Designing an antibody Fv against Zoogloea bacteriohemerythrin

A histidine on one helix marks this site on bacteriohemerythrin from Zoogloea sp., with an acidic pair to one side and a run of leucine and valine side chains nearby. The binder is an antibody Fv. Every structure and binding outcome here comes from computation, not from experiment.

Target sequence: MSFETLMFSRIKDLTIGERALDAPRCQLILMATRTARAIMSSTDKARVRPLVHDFAALSARHFSREEDTLNAQGHGELTEHARLHRRYLDTLTAGVARFEAGQLSREELCVLVEDKLVHHILVVDAPLHASRSGTAPP

Starting Fv: VH: QVQLVQSGAEVKKPGASVKVSCKASGYLFLGFYISWVRQAPGQGLEWMGWIFPYRGRTNYAQKLQGRVTMTTDTSTSTAYMELRSLRSDDTAVYYCARSTGDGDYPGGLWGRGTLVTVSS VL: DIQMTQSPSSVSASVGDRVTITCRASQGVDDDLAWYQQKPGKAPKLLIYAADRLQSGVPSRFSGSGSGTDFTLTISSLQPEDFATYYCQQLFGYPYTFGGGTKVEIK

The predicted pose of the binder on its target:
């Protein structure tokens, strides 16, 4: 079983409350993992910026679709959610600059790309979407 | 309920090791950073490092490099901090702290602390 | 390491007073700053994160401000339960250093 196939299988088994992650979020986590692996395996420092840039662009498109959905539903958390998305993307931009300046290791950059994204999806997105889809509030 | 339960106080001799546990419950363990912070008697707080359970990535304070290991067991939702080659100045209360839901700030949730006394 | 200098080291104040605690970083830390309260024999309690965001369950009399190198924690009207030691922590660069603490005491 390939690493990506094994990781995707394990990501799909994650639960948030009583629901599995939806396919777009599972794919985004997988892409973060692929990006982190590519950063660690690159022999040329100059290749790191395009890798992170491409992942940031993918993340931004995902975030934009999520924000559009929240806006169309009139969700009260839209402003805060959008702020956290911008903060994550800014973190990636700053991380690449620090990496190029020799102030951040490849492993530290992988934390910004993969671990921070996983935190956002599992901790920030999960409560928001769980209360809409799986919880019966009064 | 959402909580972090730490192992009990320990008394150690110089040169020994200690492994403090921090059992999490009531939240998705994989998604939150666990930080370790210590406080010597009458002193301020000292950051030791963090672990993110998802992949087990860590970052340790450089003064502790080579002596500290942080691990997790996701099947029991438990974080561990092991400090080796103990010295008398490692006497402290050791806290585990979970990250906030808004970010990666330590101390959204704290364990009660574990006193480790190192004496000859 | 980024040095975090808190001032004052202690303050004597009365219930109802406005208390201001400052924290200065030796280099810019953006808004990656937290404030903690600690009472004797207890774990720290997070008050403020991201320089100015109030943690859930913390009374609104607490506020944080600042960015870059200079940060302030303000207690607008001191209450009896606010007598404690307060710490700042930067989370911009490793190691994530704490300030030396500010003890708020009854006058």
């Amino acid at each position: 079983m390939s690493f990506e196939t094994l990781m995707f299988s394990r990501i799909k088994d994650l639960t948030i409350g009583e629901r599995a992650l939806d396919a777009p979020r599972c794919q985004l986590i997988l892409m973060a993992t692929r990006t982190a692996r590519a950063i660690m395996s690159s022999t040329d420092k100059a290749r790191v910026r395009p890798l992170v840039h491409d992942f940031a662009a993918l993340s931004a498109r995902h975030f934009s679709r999520e924000e559009d959905t929240l806006n169309a539903q009139g969700h009260g958390e839209l402003t805060e959610h959008a702020r956290l998305h911008r903060r994550y993307l800014d973190t990636l931009t700053a991380g690449v600059a620090r990496f190029e300046a020799g102030q951040l290791s490849r492993e530290e950059l992988c934390v910004l790309v993969e671990d921070k994204l996983v935190h956002h999806i599992l901790v920030v997105d999960a409560p928001l979407h769980a209360s809409r889809s799986g919880t019966a509030p009064p | 309920q959402v909580q972090l339960v730490q192992s009990g106080a320990e008394v150690k001799k110089p040169g020994a090791s200690v492994k403090v546990s921090c059992k999490a419950s009531g939240y998705l363990f994989l998604g939150f950073y666990i930080s370790w912070v210590r406080q010597a008697p009458g002193q301020g707080l000292e950051w030791m490092g963090w672990i993110f359970p998802y992949r087990g990535r860590t970052n340790y304070a450089q003064k502790l490099q080579g002596r500290v290991t942080m691990t997790t067991d996701t099947s029991t939702s438990t974080a561990y901090m092991e400090l080796r080659s103990l010295r008398s100045d490692d006497t402290a209360v050791y806290y585990c702290a979970r990250s906030t839901g808004d970010g990666d700030y330590p101390g959204g949730l704290w364990g009660r602390g574990t006193l480790v006394t190192v004496s000859s | 390491d980024i040095q975090m200098t808190q001032s004052p080291s202690s303050v004597s104040a009365s219930v109802g007073d406005r208390v201001t605690i400052t924290c200065r970083a030796s280099q810019g830390v953006d808004d990656d700053l937290a404030w903690y309260q600690q009472k004797p024999g207890k774990a720290p309690k997070l008050l403020i994160y991201a320089a100015d965001r109030l943690q859930s369950g913390v009374p609104s009399r607490f506020s944080g401000s600042g960015s870059g190198t200079d940060f302030t924690l303000t207690i607008s009207s001191l209450q009896p339960e606010d007598f404690a030691t307060y710490y700042c922590q930067q989370l911009f660069g490793y190691p994530y250093t704490f300030g030396g603490g500010t003890k708020v005491e009854i006058k």

Numbering is sequential along each chain rather than by an antibody scheme. Binder residues carry VH or VL, and residues without a chain label belong to the target. In the starting model the histidine, H119, hydrogen-bonds to the backbone of VH G31 and lies against VH F52. The acidic pair, E114 and D115, meets arginines from CDR-H2. Each step alters the template, meaning the best design so far.

Step 1 is VH D102→Y in CDR-H3, and it gives a predicted gain in affinity. The aspartate only grazes R83, L84 and H119, whereas the tyrosine rests against L84 and R87 and hydrogen-bonds to R87. The larger ring probably helps by reaching a surface that offers both hydrophobic and polar partners. Elsewhere, VH L28 picks up L14 and VH R57 loses its salt bridge to E107. The swap enters the template.

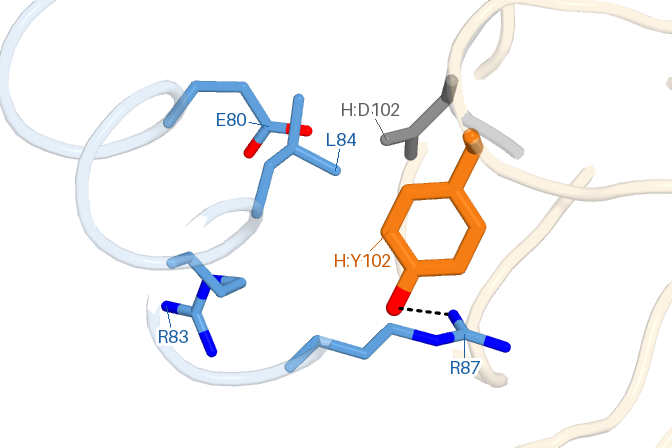
VH D102→Y, with the old side chain in gray, the new one in orange and target residues E80, R83, L84 and R87 in blue. The close-ups each come from a single predicted structure, whose polar contacts are dashed; the text follows the consensus of the predictions, so the two can differ.

In step 2, modeling suggests that with VH R55→N/VL Y94→F the binder gains affinity. In CDR-H2, the arginine lies against M7 and forms a salt bridge with E114, while the shorter asparagine hydrogen-bonds to both E114 and D115. In CDR-L3, the tyrosine has no lasting contact, while phenylalanine settles against E108. The pose also shifts: VH Y33 moves from H119 to D115, VH F32 meets H119, and VH W50 leaves V111. Neither swap can be credited alone, and both are carried forward.

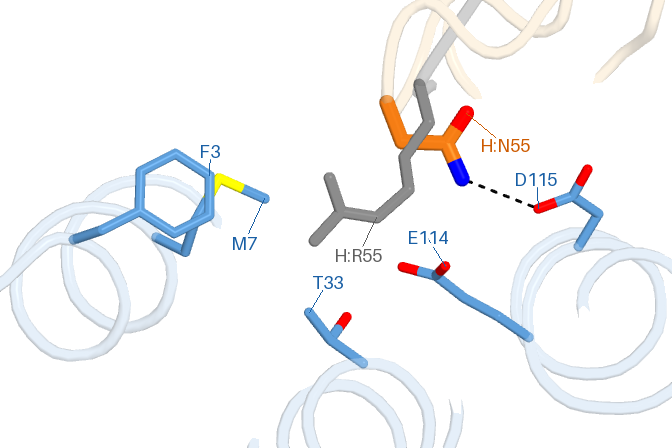
VH R55→N with target residues F3, M7, T33, E114 and D115.

Introduced into the template in step 3, VH G31→Q produces a predicted loss in binding. This CDR-H1 glycine hydrogen-bonds to H119 through its backbone. Glutamine touches L122 instead, while VH L28 loses L122, VH F32 loses H119 and VH Y33 rearranges its contacts. A side chain here seems to disturb how closely the loop sits on the helix. Glycine stays.

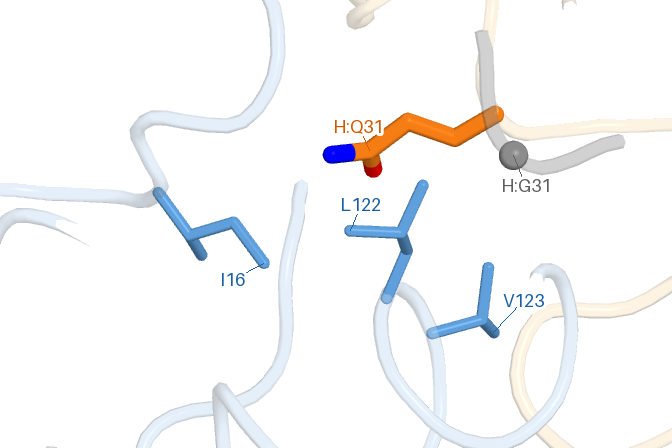
VH G31→Q with target residues I16, L122 and V123.

For step 4, VH T100→S in CDR-H3, the prediction is about equal affinity. Threonine only brushes H119 and serine makes no consistent contact, so the missing methyl group apparently contributes little. The template is unchanged.

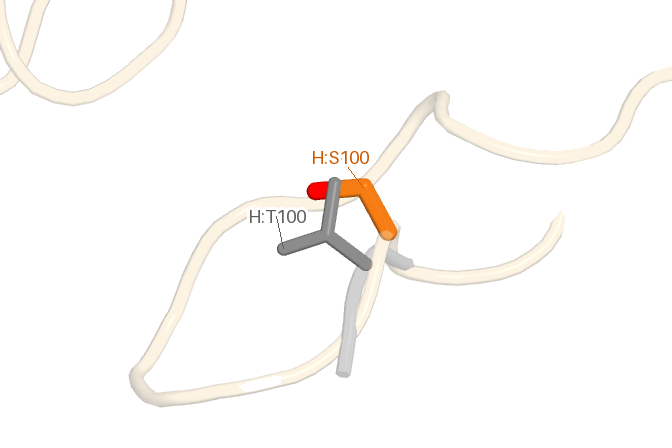
VH T100→S, with no target residue near enough to be drawn.

Step 5, VH L28→N/VL F94→Y, shows a loss in affinity when modeled against the target. The CDR-H1 asparagine still touches L122, as leucine does, but the restored CDR-L3 tyrosine hardly reaches E108. VH R57 also stops packing against D115, and VL D31 loses a salt bridge to R87. Both swaps add polarity to a packing side chain, which may be the cost, but their effects cannot be separated. Neither is kept.

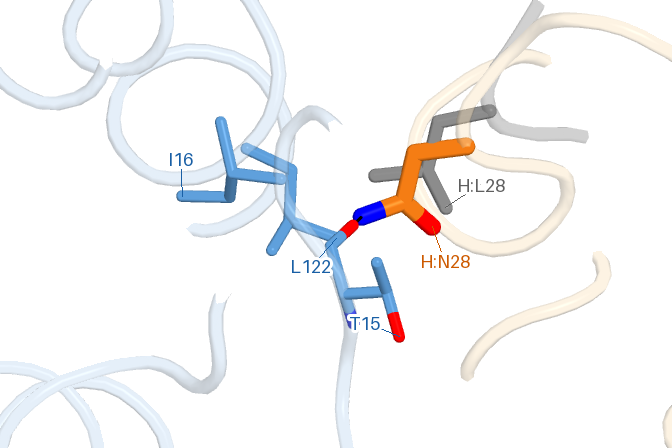
VH L28→N with target residues T15, I16 and L122.

In step 6, modeling suggests that with VH F52→L/VH R57→N the binder loses a great deal of affinity. In the template's CDR-H2, the phenylalanine covers D115 and V118, and the arginine lies along C110 and D115 while forming salt bridges with E114 and D115. The variant cannot be placed reliably on the target, so there are no new contacts to read. Removing the ring and the positive charge together plausibly takes away an anchor, though either might dominate. Both swaps are dropped.

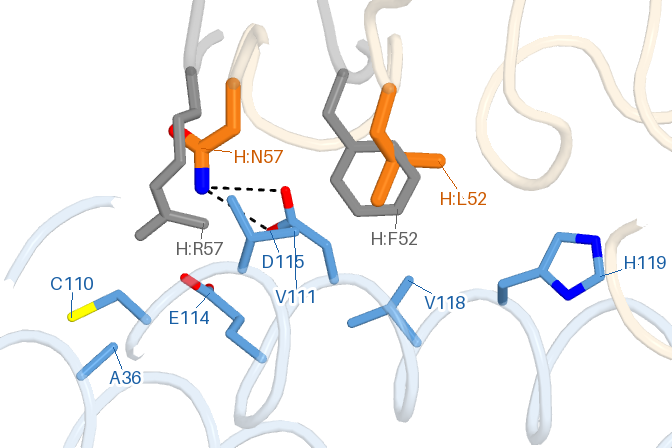
VH F52→L/VH R57→N with target residues including C110, E114, D115, V118 and H119.

Placed in the template in step 7, VH N55→Y produces a large predicted loss in binding. Asparagine hydrogen-bonds to both E114 and D115. Tyrosine keeps a bond to E114, adds one to T33 and spreads over M7, E114, D115 and V118, but the D115 hydrogen bond goes, as does the salt bridge from VL D31 to R87. The contacts do not fully explain so large a drop. One possibility is that a rigid ring covers the acidic pair without satisfying it as an amide or an arginine can. Asparagine stays.

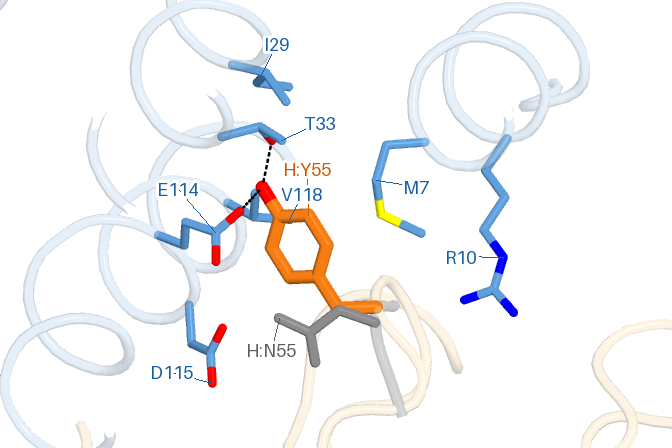
VH N55→Y with target residues including M7, T33, E114, D115 and V118.

For step 8, VH Y54→D in CDR-H2, the prediction is a large affinity loss. Tyrosine lies in a hydrophobic patch made of M7, I11, I29 and V118. Aspartate touches L14 and V118 and forms a salt bridge with R10, but it gives up most of that patch and puts a negative charge near E114. The new ion pair probably cannot repay the lost packing and the repulsion. The template keeps tyrosine.

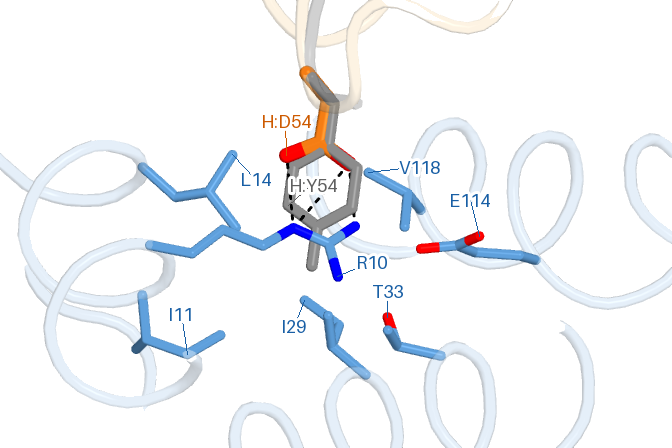
VH Y54→D with target residues including R10, I11, L14, I29, E114 and V118.

Step 9, VH L30→I in CDR-H1, comes out with essentially no change in computed affinity. Both isomers touch L14. Isoleucine also reaches L122, while VH Y54 loses I11, which looks like an even trade of hydrophobic contact. Leucine stays.

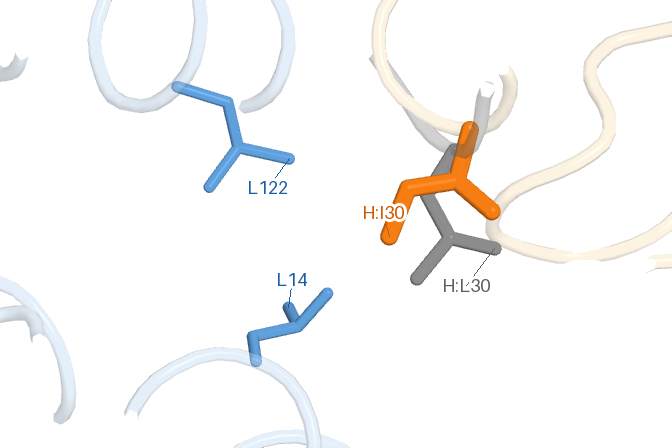
VH L30→I with target residues L14 and L122.

In step 10, modeling suggests that with VH Y33→H the binder gains affinity. Old and new residues at this CDR-H1 position both lie against D115 and hydrogen-bond to it, so the direct contacts do not explain the gain. Elsewhere, VH D104 comes to rest on H119, and VH Y54 loses M7 and I11. The smaller ring may fit better beside the carboxylate and let CDR-H3 move closer. This variant becomes the template.

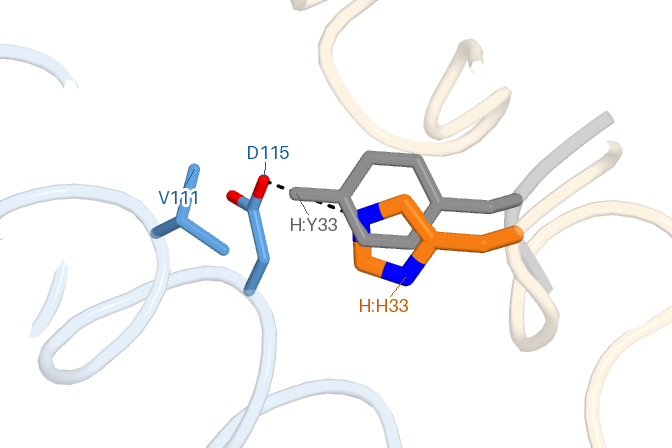
VH Y33→H with target residues V111 and D115.

Introduced into that template in step 11, VH L30→V produces no net change in predicted binding. Leucine now only skims L14, and valine only skims L122. As with isoleucine, the position seems too peripheral for the choice of aliphatic side chain to matter. The swap is not kept.

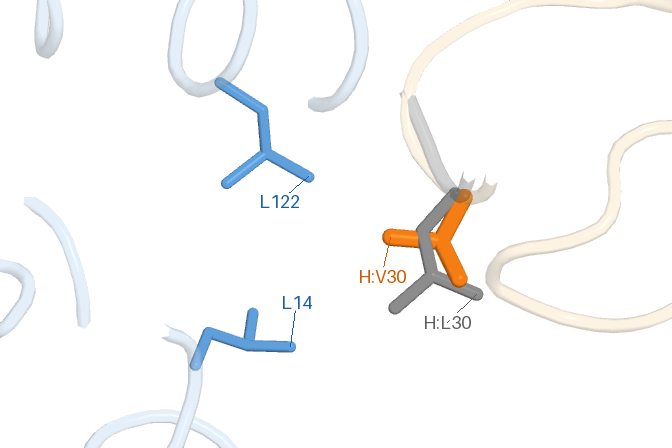
VH L30→V with target residues L14 and L122.

For step 12, VH G101→K in CDR-H3, predicted affinity stays about level. The hydrogen bond to H119 comes from the backbone and survives the swap. Lysine adds contact with V123, perhaps offset by the cost of restraining a long, flexible side chain. The template keeps glycine.

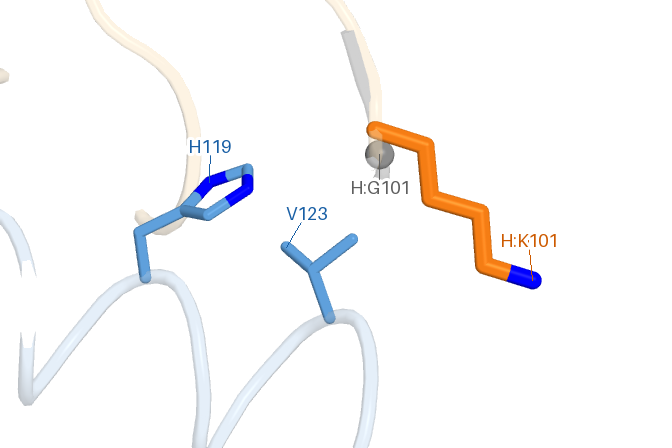
VH G101→K with target residues H119 and V123.

Step 13, VL D31→Q in CDR-L1, shows about the same affinity when modeled against the target. Aspartate forms a salt bridge with R87, and glutamine finds no stable partner. Meanwhile VH R98 gains a hydrogen bond to the backbone of P138. That bond may compensate, or the neighboring VL D32 may be enough for R87. Aspartate stays.

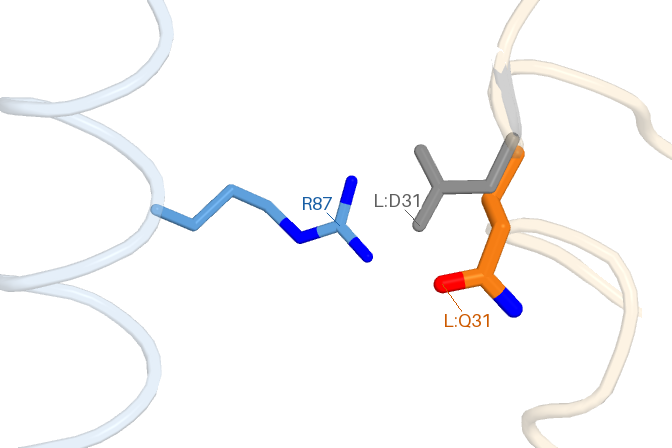
VL D31→Q with target residue R87.

In step 14, modeling suggests that with VH L28→Q the binder retains its affinity. Leucine sits against L122, while glutamine makes only glancing contact with T15 and L122, so this packing appears dispensable. That hints that VL F94→Y contributes to the loss in step 5, although asparagine is not glutamine and the templates differ. The swap is not carried forward.

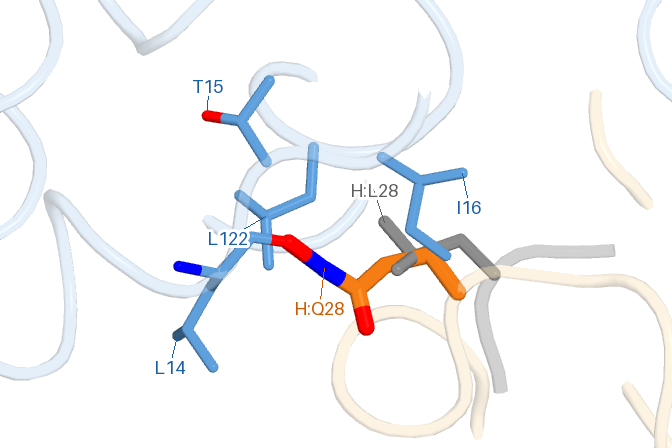
VH L28→Q with target residues L14, T15, I16 and L122.

The best design overall is the template from step 10, carrying VH Y33→H/VH R55→N/VH D102→Y/VL Y94→F. It is predicted to bind far better than the starting Fv, and its interface is modeled with confidence.

Final Fv: VH: QVQLVQSGAEVKKPGASVKVSCKASGYLFLGFHISWVRQAPGQGLEWMGWIFPYNGRTNYAQKLQGRVTMTTDTSTSTAYMELRSLRSDDTAVYYCARSTGYGDYPGGLWGRGTLVTVSS VL: DIQMTQSPSSVSASVGDRVTITCRASQGVDDDLAWYQQKPGKAPKLLIYAADRLQSGVPSRFSGSGSGTDFTLTISSLQPEDFATYYCQQLFGFPYTFGGGTKVEIK

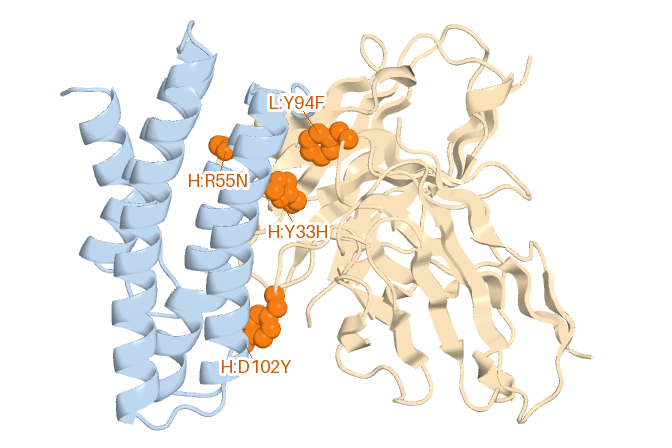
The final complex, with the target in pale blue, the binder in pale orange and the side chains that differ from the start as orange spheres.

The predictions favor a binder built around the helix running from E114 to V123. The acidic pair suits compact hydrogen-bonding side chains, VH H33 and VH N55, backed by the positive charge of VH R57. H119 takes hydrogen bonds from the backbone of VH G31, VH T100 and VH G101, with the rings of VH F32 and VH F52 alongside. Around this core, aromatics are favored: VH Y54 on I29 and V118, VH Y102 on L84 and V124 (hydrogen-bonding to E77 in the final model) and, less certainly, VL F94 on E108 and V111. Aspartates meet the basic residues, VH D104 at K116 and VL D31 and VL D32 at R87, though VL D31 appears replaceable.

The models tolerate glutamine at VH 28, other aliphatics at VH 30, serine at VH 100 and lysine at VH 101, without rewarding any of them. They argue against glutamine in place of VH G31, an acid at VH 54, a bulky ring at VH 55, and giving up VH F52 and VH R57 together.